The starting design is a 118-residue nanobody directed at a tegumental protein, possibly a single domain of it.

Target sequence: MSRSEVEVLKSDMPTEMKNFIIDQVDDTLREYNADSSRPIKLESLVTQLGRTLKQRYEGVWQVVILTGSYSAFSAYTPERLFHFKFGRFVVLVWQSSTY

Starting design: EVQLVESGGGLVQPGGSLRLSCAASDYTFDISAIGWYRQAPGKGREFVAAIRSSGRTKYADSVKGRFTISRDNSKNTVYLQMNSLRAEDTAVYYCAARLYSRLSKLYWGQGTQVTVSS

Modelled complex:
């Protein structure tokens, strides 16, 4: 199974926006997918991705990166949800719904 | 499938410059990154430089300050400007591309020889 490959879990998002998110994740996580013994600090990636999404697309963004099993519910703005695996990492991105 | 055609290699003196080009054919264009690797005799391929579709660039430490990667979006062409060339830069330079549809795979060009010698 490919270690640095996107597997879509749930998607309601335009392709250009998904590709933008994939670029940010790929820049950082590829090397950790290649070498699982490497210690990783996900906190800076999560923070930077949230800031970058706000700068590019506005709104309030939520970002979770994890390994392992999960269950999640997200109240999200239509066209603003993308959940995927990137190798062993699960990446959950959505824009919070607004009043 | 993406096809990559390199050009611009050759023989150059130490301290000289070369500009490599990589033209990507675009039938179903979803390139996430395109860049350059090099392989000296008896060594593995090493990363040199890459540019993302966003314009973000990345360089190997050994070439920072001497090489510049750039992109002509209207032609799907990527350039590697190589300045202050040294003997240790001698290698076959390969264009490589990564697609959003298959991030685990690199697509390779045929390579172009760069030789730096007096």

None of these binders has been made or assayed, and all structures and binding effects are computed. Residues are numbered sequentially along each chain, not by an antibody scheme.

The nanobody sits against an acidic helix. In CDR2, R52 forms salt bridges with target D23, D26 and D27, and binder R56 adds another to D27. In CDR3, Y100 rests against target N19, I22 and D23, while R98 lies against the like-charged target R30. Binder L103 and S104 hydrogen-bond to E5 in the target's N-terminal loop.

## R52H

With R52H, the binder is predicted to be looser than the starting design. The complex has no reliable pose, but histidine is shorter than arginine and mostly neutral, so it probably cannot replace the salt bridges to target D23, D26 and D27.

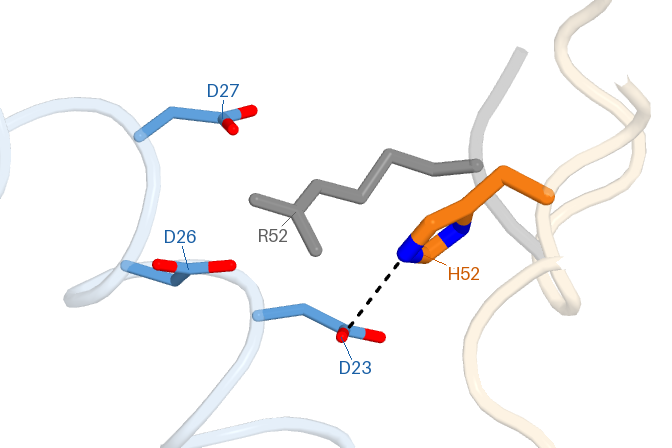
R52H, with the old side chain in gray, the new one in orange, and target D23, D26 and D27 in blue. These views use one predicted model apiece and draw its polar contacts as dashes; the text goes by what most predictions agree on, which may be fewer bonds.

## S104N

Under S104N, predicted binding is far worse. Serine hydrogen-bonds to target E5 through both backbone and side chain, whereas the variant finds no dependable placement. The larger amide may not fit where the hydroxyl does.

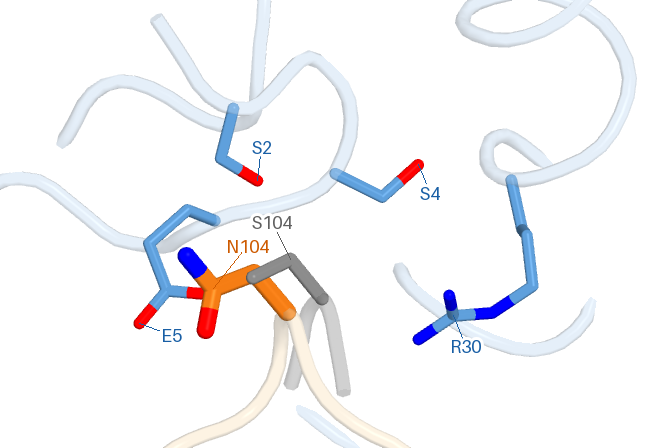
S104N overlaid on the earlier pose, near target S2, S4, E5 and R30.

## S54R and R56T

In silico, affinity falls sharply with S54R and R56T. Binder S54 has no steady contact to lose, while binder R56 pairs with target D27. The variant's pose is uncertain, and the effects of the two swaps cannot be separated.

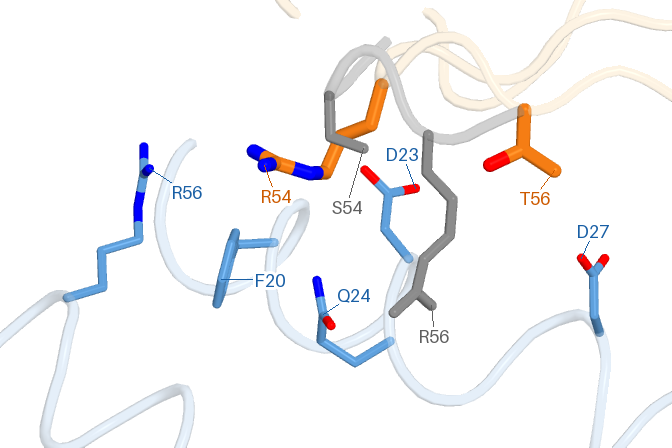
S54R and R56T beside the target's F20, D23, Q24, D27 and its own R56.

## R52A

The R52A variant shows greatly reduced predicted binding and no convincing pose. Alanine offers neither the charge nor the long side chain that R52 lays against the target's aspartates, which likely explains the loss.

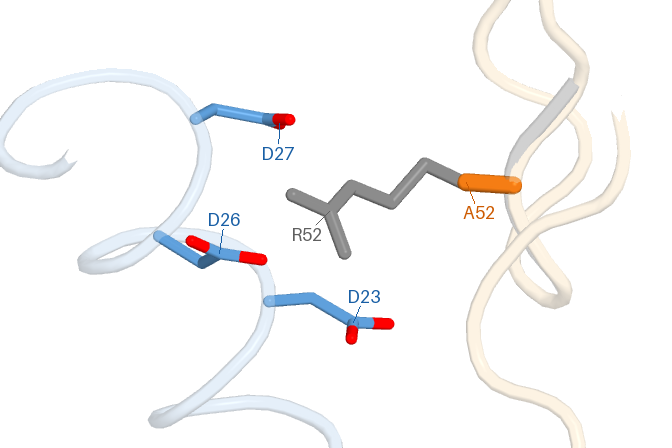
R52A overlaid on the earlier pose, with target D23, D26 and D27.

## R52Y

R52Y is expected to make the binder much looser. No clear arrangement replaces the arginine's salt bridges, suggesting that bulk and a hydroxyl cannot stand in for positive charge at this acidic patch.

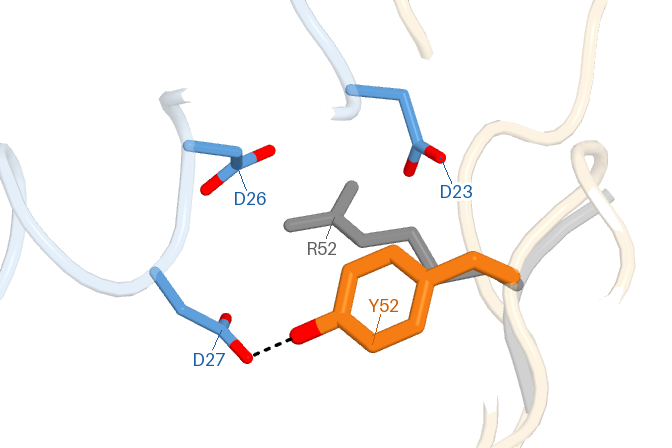
R52Y beside target D23, D26 and D27.

## R102K

Under R102K, predicted binding is better, and this variant becomes the working design. The CDR3 arginine only grazes target E5, and the lysine sits near the like-charged target R3. These contacts do not explain the gain.

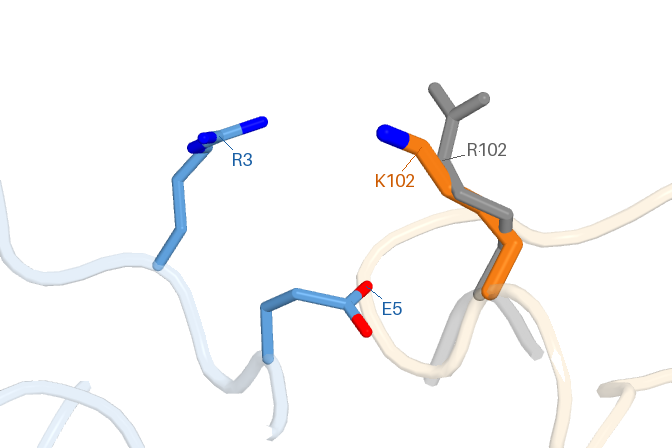
R102K with target R3 and E5.

## S104R

Computed affinity drops far below the working design's with S104R. Serine hydrogen-bonds to target S4 and E5, but arginine makes no lasting contact and the binder adopts a different pose. Fit against this loop seems to matter more than a charge complementary to E5.

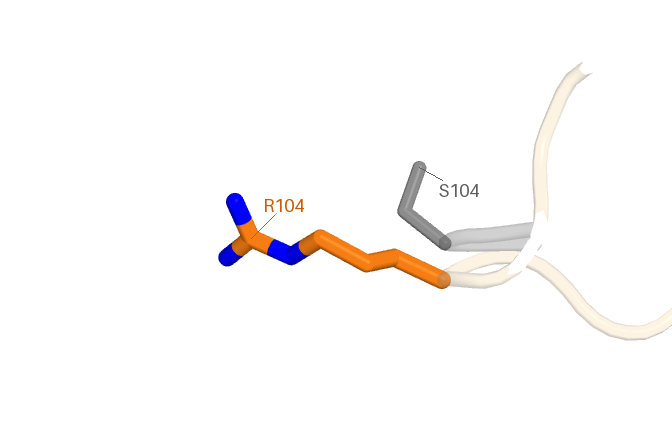
S104R with the old binder overlaid on the new pose and no target residue near enough to draw.

## R52E and Y100V

The variant carrying R52E and Y100V shows much weaker predicted binding and cannot be placed reliably. Glutamate would probably repel the aspartates that R52 pairs with, and valine lacks the ring and hydroxyl that Y100 presents to the helix. Either swap could be responsible.

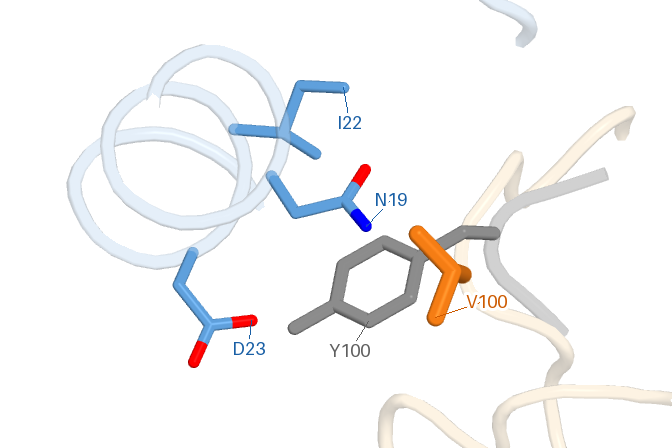
Y100V overlaid on the earlier pose, near target N19, I22 and D23.

## S54Y and R56G

With S54Y and R56G, the binder is predicted to be tighter, and both swaps join R102K in the working design. Where S54 only brushes target D23, Y54 lies against target E16, N19, F20 and D23, with backbone hydrogen bonds to D23 and Q24. Glycine gives up the hydrogen bond that binder R56 makes to the D23 backbone, while binder S32 gains one to D23. Broader coverage of the helix plausibly drives the gain, though neither swap is tested alone.

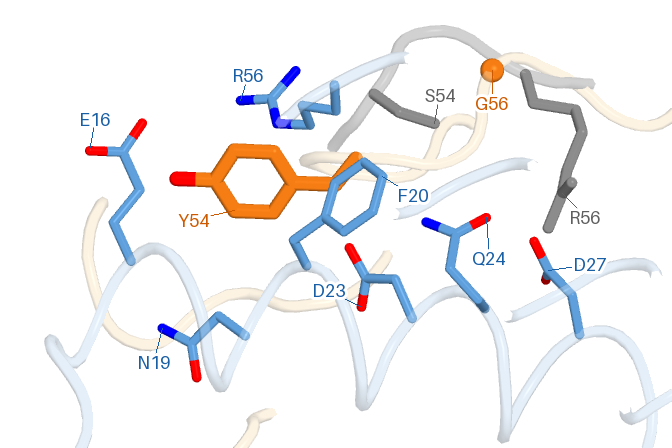
S54Y and R56G with target residues including E16, N19, F20, D23 and Q24.

## K102L and L103I

Under K102L and L103I, modelled binding is far worse, with no trustworthy pose. K102 hardly meets the target, but L103 rests on target V6 and makes backbone hydrogen bonds to E5 and R30. Isoleucine's branching near the backbone might disturb these bonds, although the lysine's loss may also contribute.

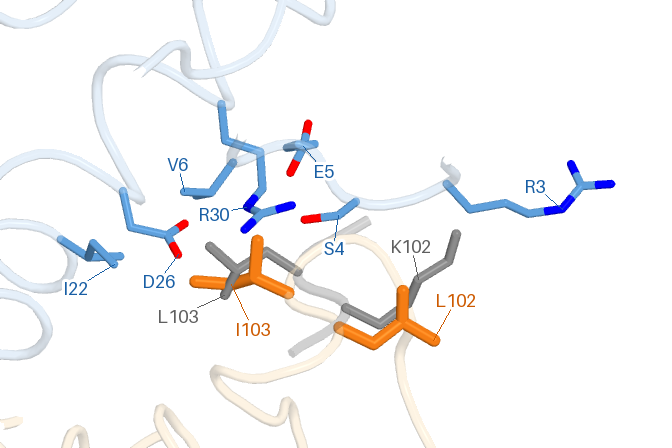
L103I and K102L with target residues including E5, V6 and R30.

## R52D

In silico, R52D lowers affinity steeply and leaves the pose unresolved. A carboxylate replaces the positive partner of target D23, D26 and D27, presumably turning attraction into repulsion.

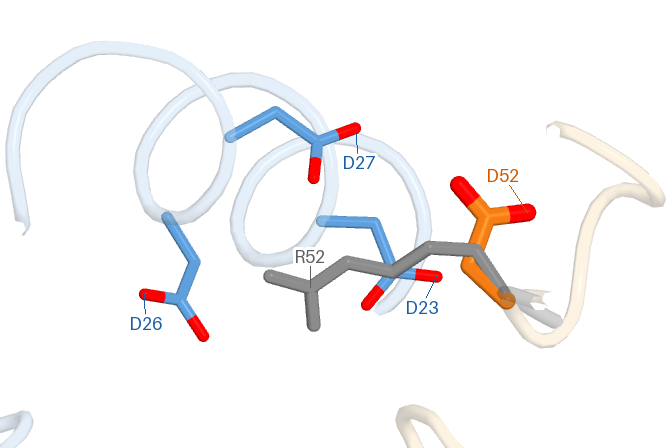
R52D overlaid on the earlier pose, facing target D23, D26 and D27.

## S104K

The S104K variant shows much poorer predicted binding. Lysine touches target R3, S4 and E5 but makes none of serine's hydrogen bonds. The bonds from binder L103 to target E5 and binder S32 to target D23 also disappear, so a long side chain here appears to unsettle the wider interface.

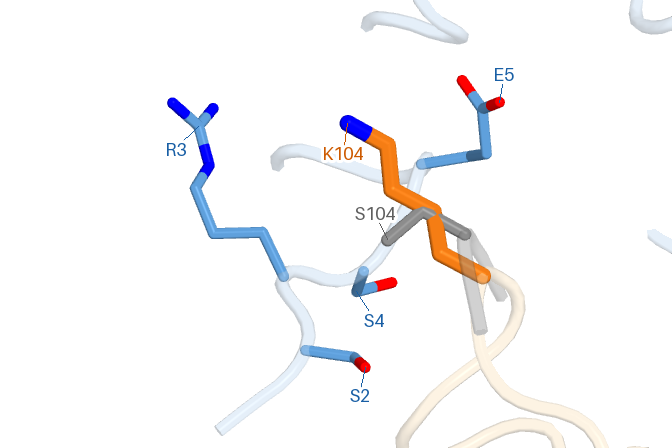
S104K beside target S2, R3, S4 and E5.

## S32G and S104V

Together, S32G and S104V are predicted to loosen the binder greatly. Glycine loses the CDR1 hydrogen bond to target D23. Valine keeps a backbone bond to target E5, but not the side-chain bond or the backbone pairing with target S4. Binder Y54 also loses part of its hold on the helix. Both swaps remove a bonding hydroxyl, and neither can be singled out.

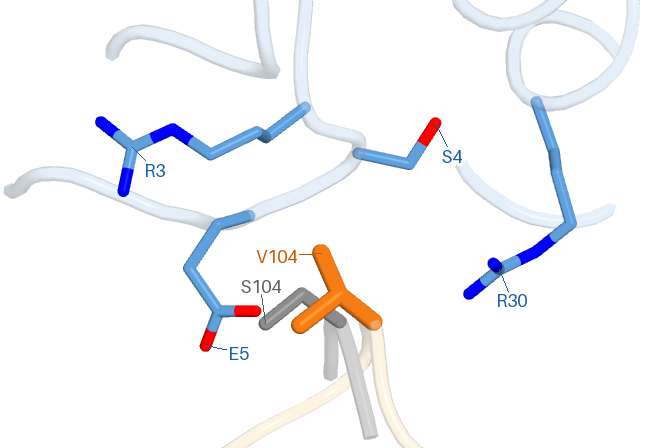
S104V with target R3, S4, E5 and R30.

## R52K and S101P

Under R52K and S101P, predicted binding is far worse. Lysine keeps salt bridges to target D26 and D27 but not D23. Proline, like the serine it replaces, only skims the target, yet hydrogen bonds from binder L103 to target R30 and binder S104 to target E5 are lost. Lysine's smaller charged group, a proline-constrained CDR3, or both could be the cause.

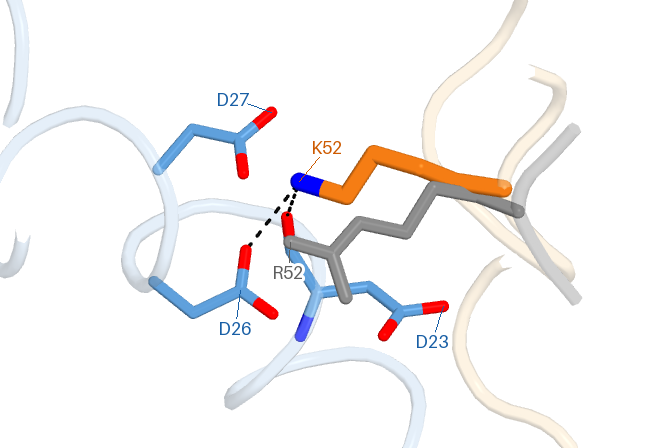
R52K beside target D23, D26 and D27.

## F29M and S104G

Computed affinity declines with F29M and S104G. In CDR1, methionine loses a marginal contact with target N19. Glycine retains only the backbone bond to target E5, and binder L103 comes off target V6. The drop is milder than with larger residues at 104, which fits a cramped site, though F29M clouds the comparison.

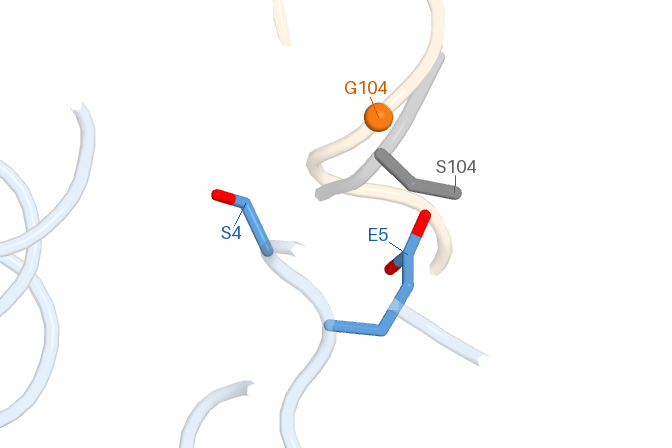
S104G with target S4 and E5.

## Y100F

The Y100F variant shows greatly reduced predicted binding and no settled pose. The ring that meets target N19 and I22 remains in the side chain, and only the hydroxyl is removed. This points to tyrosine's hydrogen bond with target D23 as an important anchor.

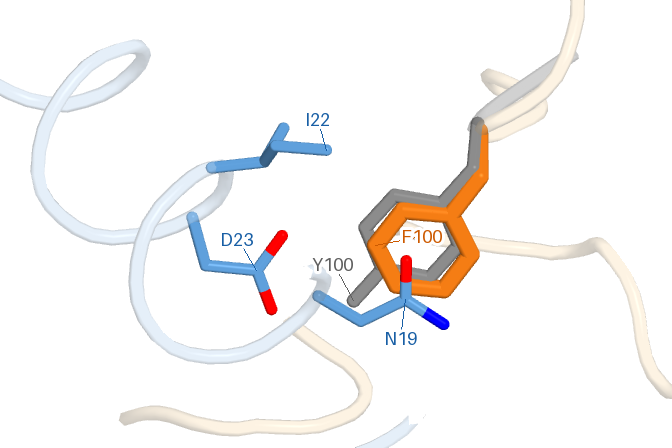
Y100F overlaid on the earlier pose, with target N19, I22 and D23.

## S53N and Y54H

With S53N and Y54H, the binder is expected to be much looser. Position 53 stays at the fringe of target D23. Histidine still meets target N19, F20 and D23, but not E16 or Q24. Binder S32 loses its bond to D23 and R52 its packing there, despite a new salt bridge from binder K58 to target E31. The pair seems to disturb the network around D23.

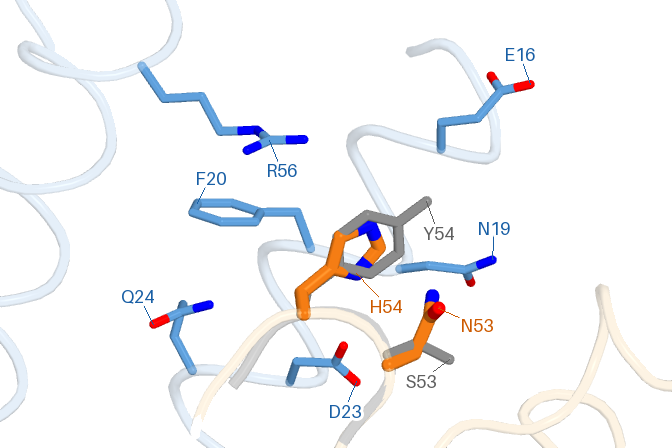
Y54H and S53N with target residues including E16, N19, F20, D23 and Q24.

## Y100W

Under Y100W, modelled binding is far worse, and no credible pose emerges. The larger indole probably cannot reproduce tyrosine's fit against target N19 and I22 together with its hydroxyl bond to D23.

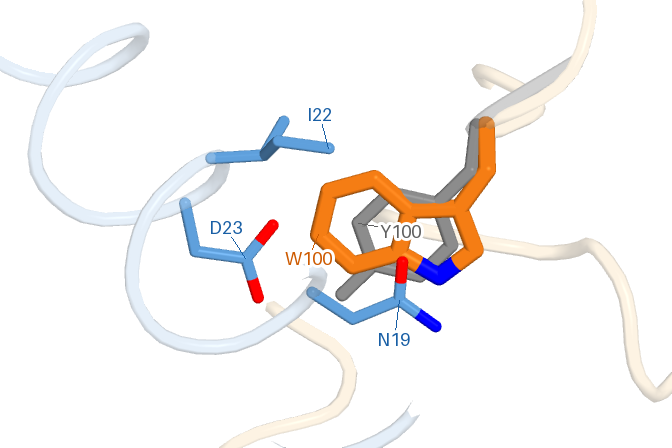
Y100W overlaid on the earlier pose, beside target N19, I22 and D23.

## Y54S and K105Y

In silico, affinity falls with Y54S and K105Y. Serine touches target F20 and hydrogen-bonds to D23 but covers less helix than tyrosine, and binder L103 leaves target V6. Position 105 has no steady contact in either form. The result supports a role for the Y54 ring, although K105Y could act indirectly.

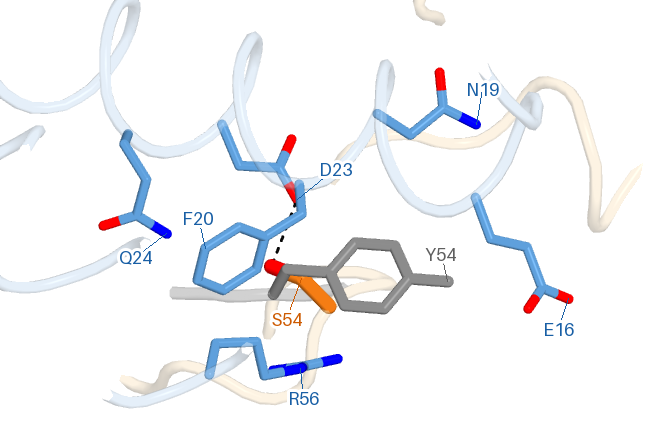
Y54S with target residues including E16, N19, F20, D23 and Q24.

## The resulting design

The best design carries S54Y, R56G and R102K. It is predicted to bind far better than the start, with a confidently modelled interface.

Final sequence: EVQLVESGGGLVQPGGSLRLSCAASDYTFDISAIGWYRQAPGKGREFVAAIRSYGGTKYADSVKGRFTISRDNSKNTVYLQMNSLRAEDTAVYYCAARLYSKLSKLYWGQGTQVTVSS

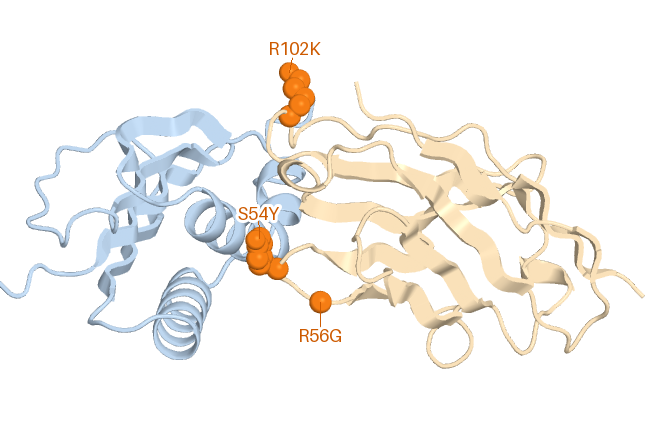
The whole final complex, with the target pale blue, the binder pale orange, and side chains that differ from the start as orange spheres.

## What the target wants

The predictions favor a binder that holds both the acidic helix and the N-terminal loop. On the helix, they favor arginine at binder position 52 to span target D23, D26 and D27, and tyrosine at 100 for its ring and hydroxyl. Tyrosine at 54, introduced with glycine at 56, extends coverage to target E16 and F20. Binder S32 and K58 add polar contacts to target D23 and D27, respectively.

At the loop, they favor a small serine at binder position 104, bonding to target S4 and E5, with L103 resting on target V6. Lysine is preferred to arginine at 102, for no evident structural reason.

The predictions argue against neutral or acidic residues at 52, other aromatics at 100, and larger side chains at 104. Even a conservative swap can be costly when it removes a hydrogen bond to target D23 or E5.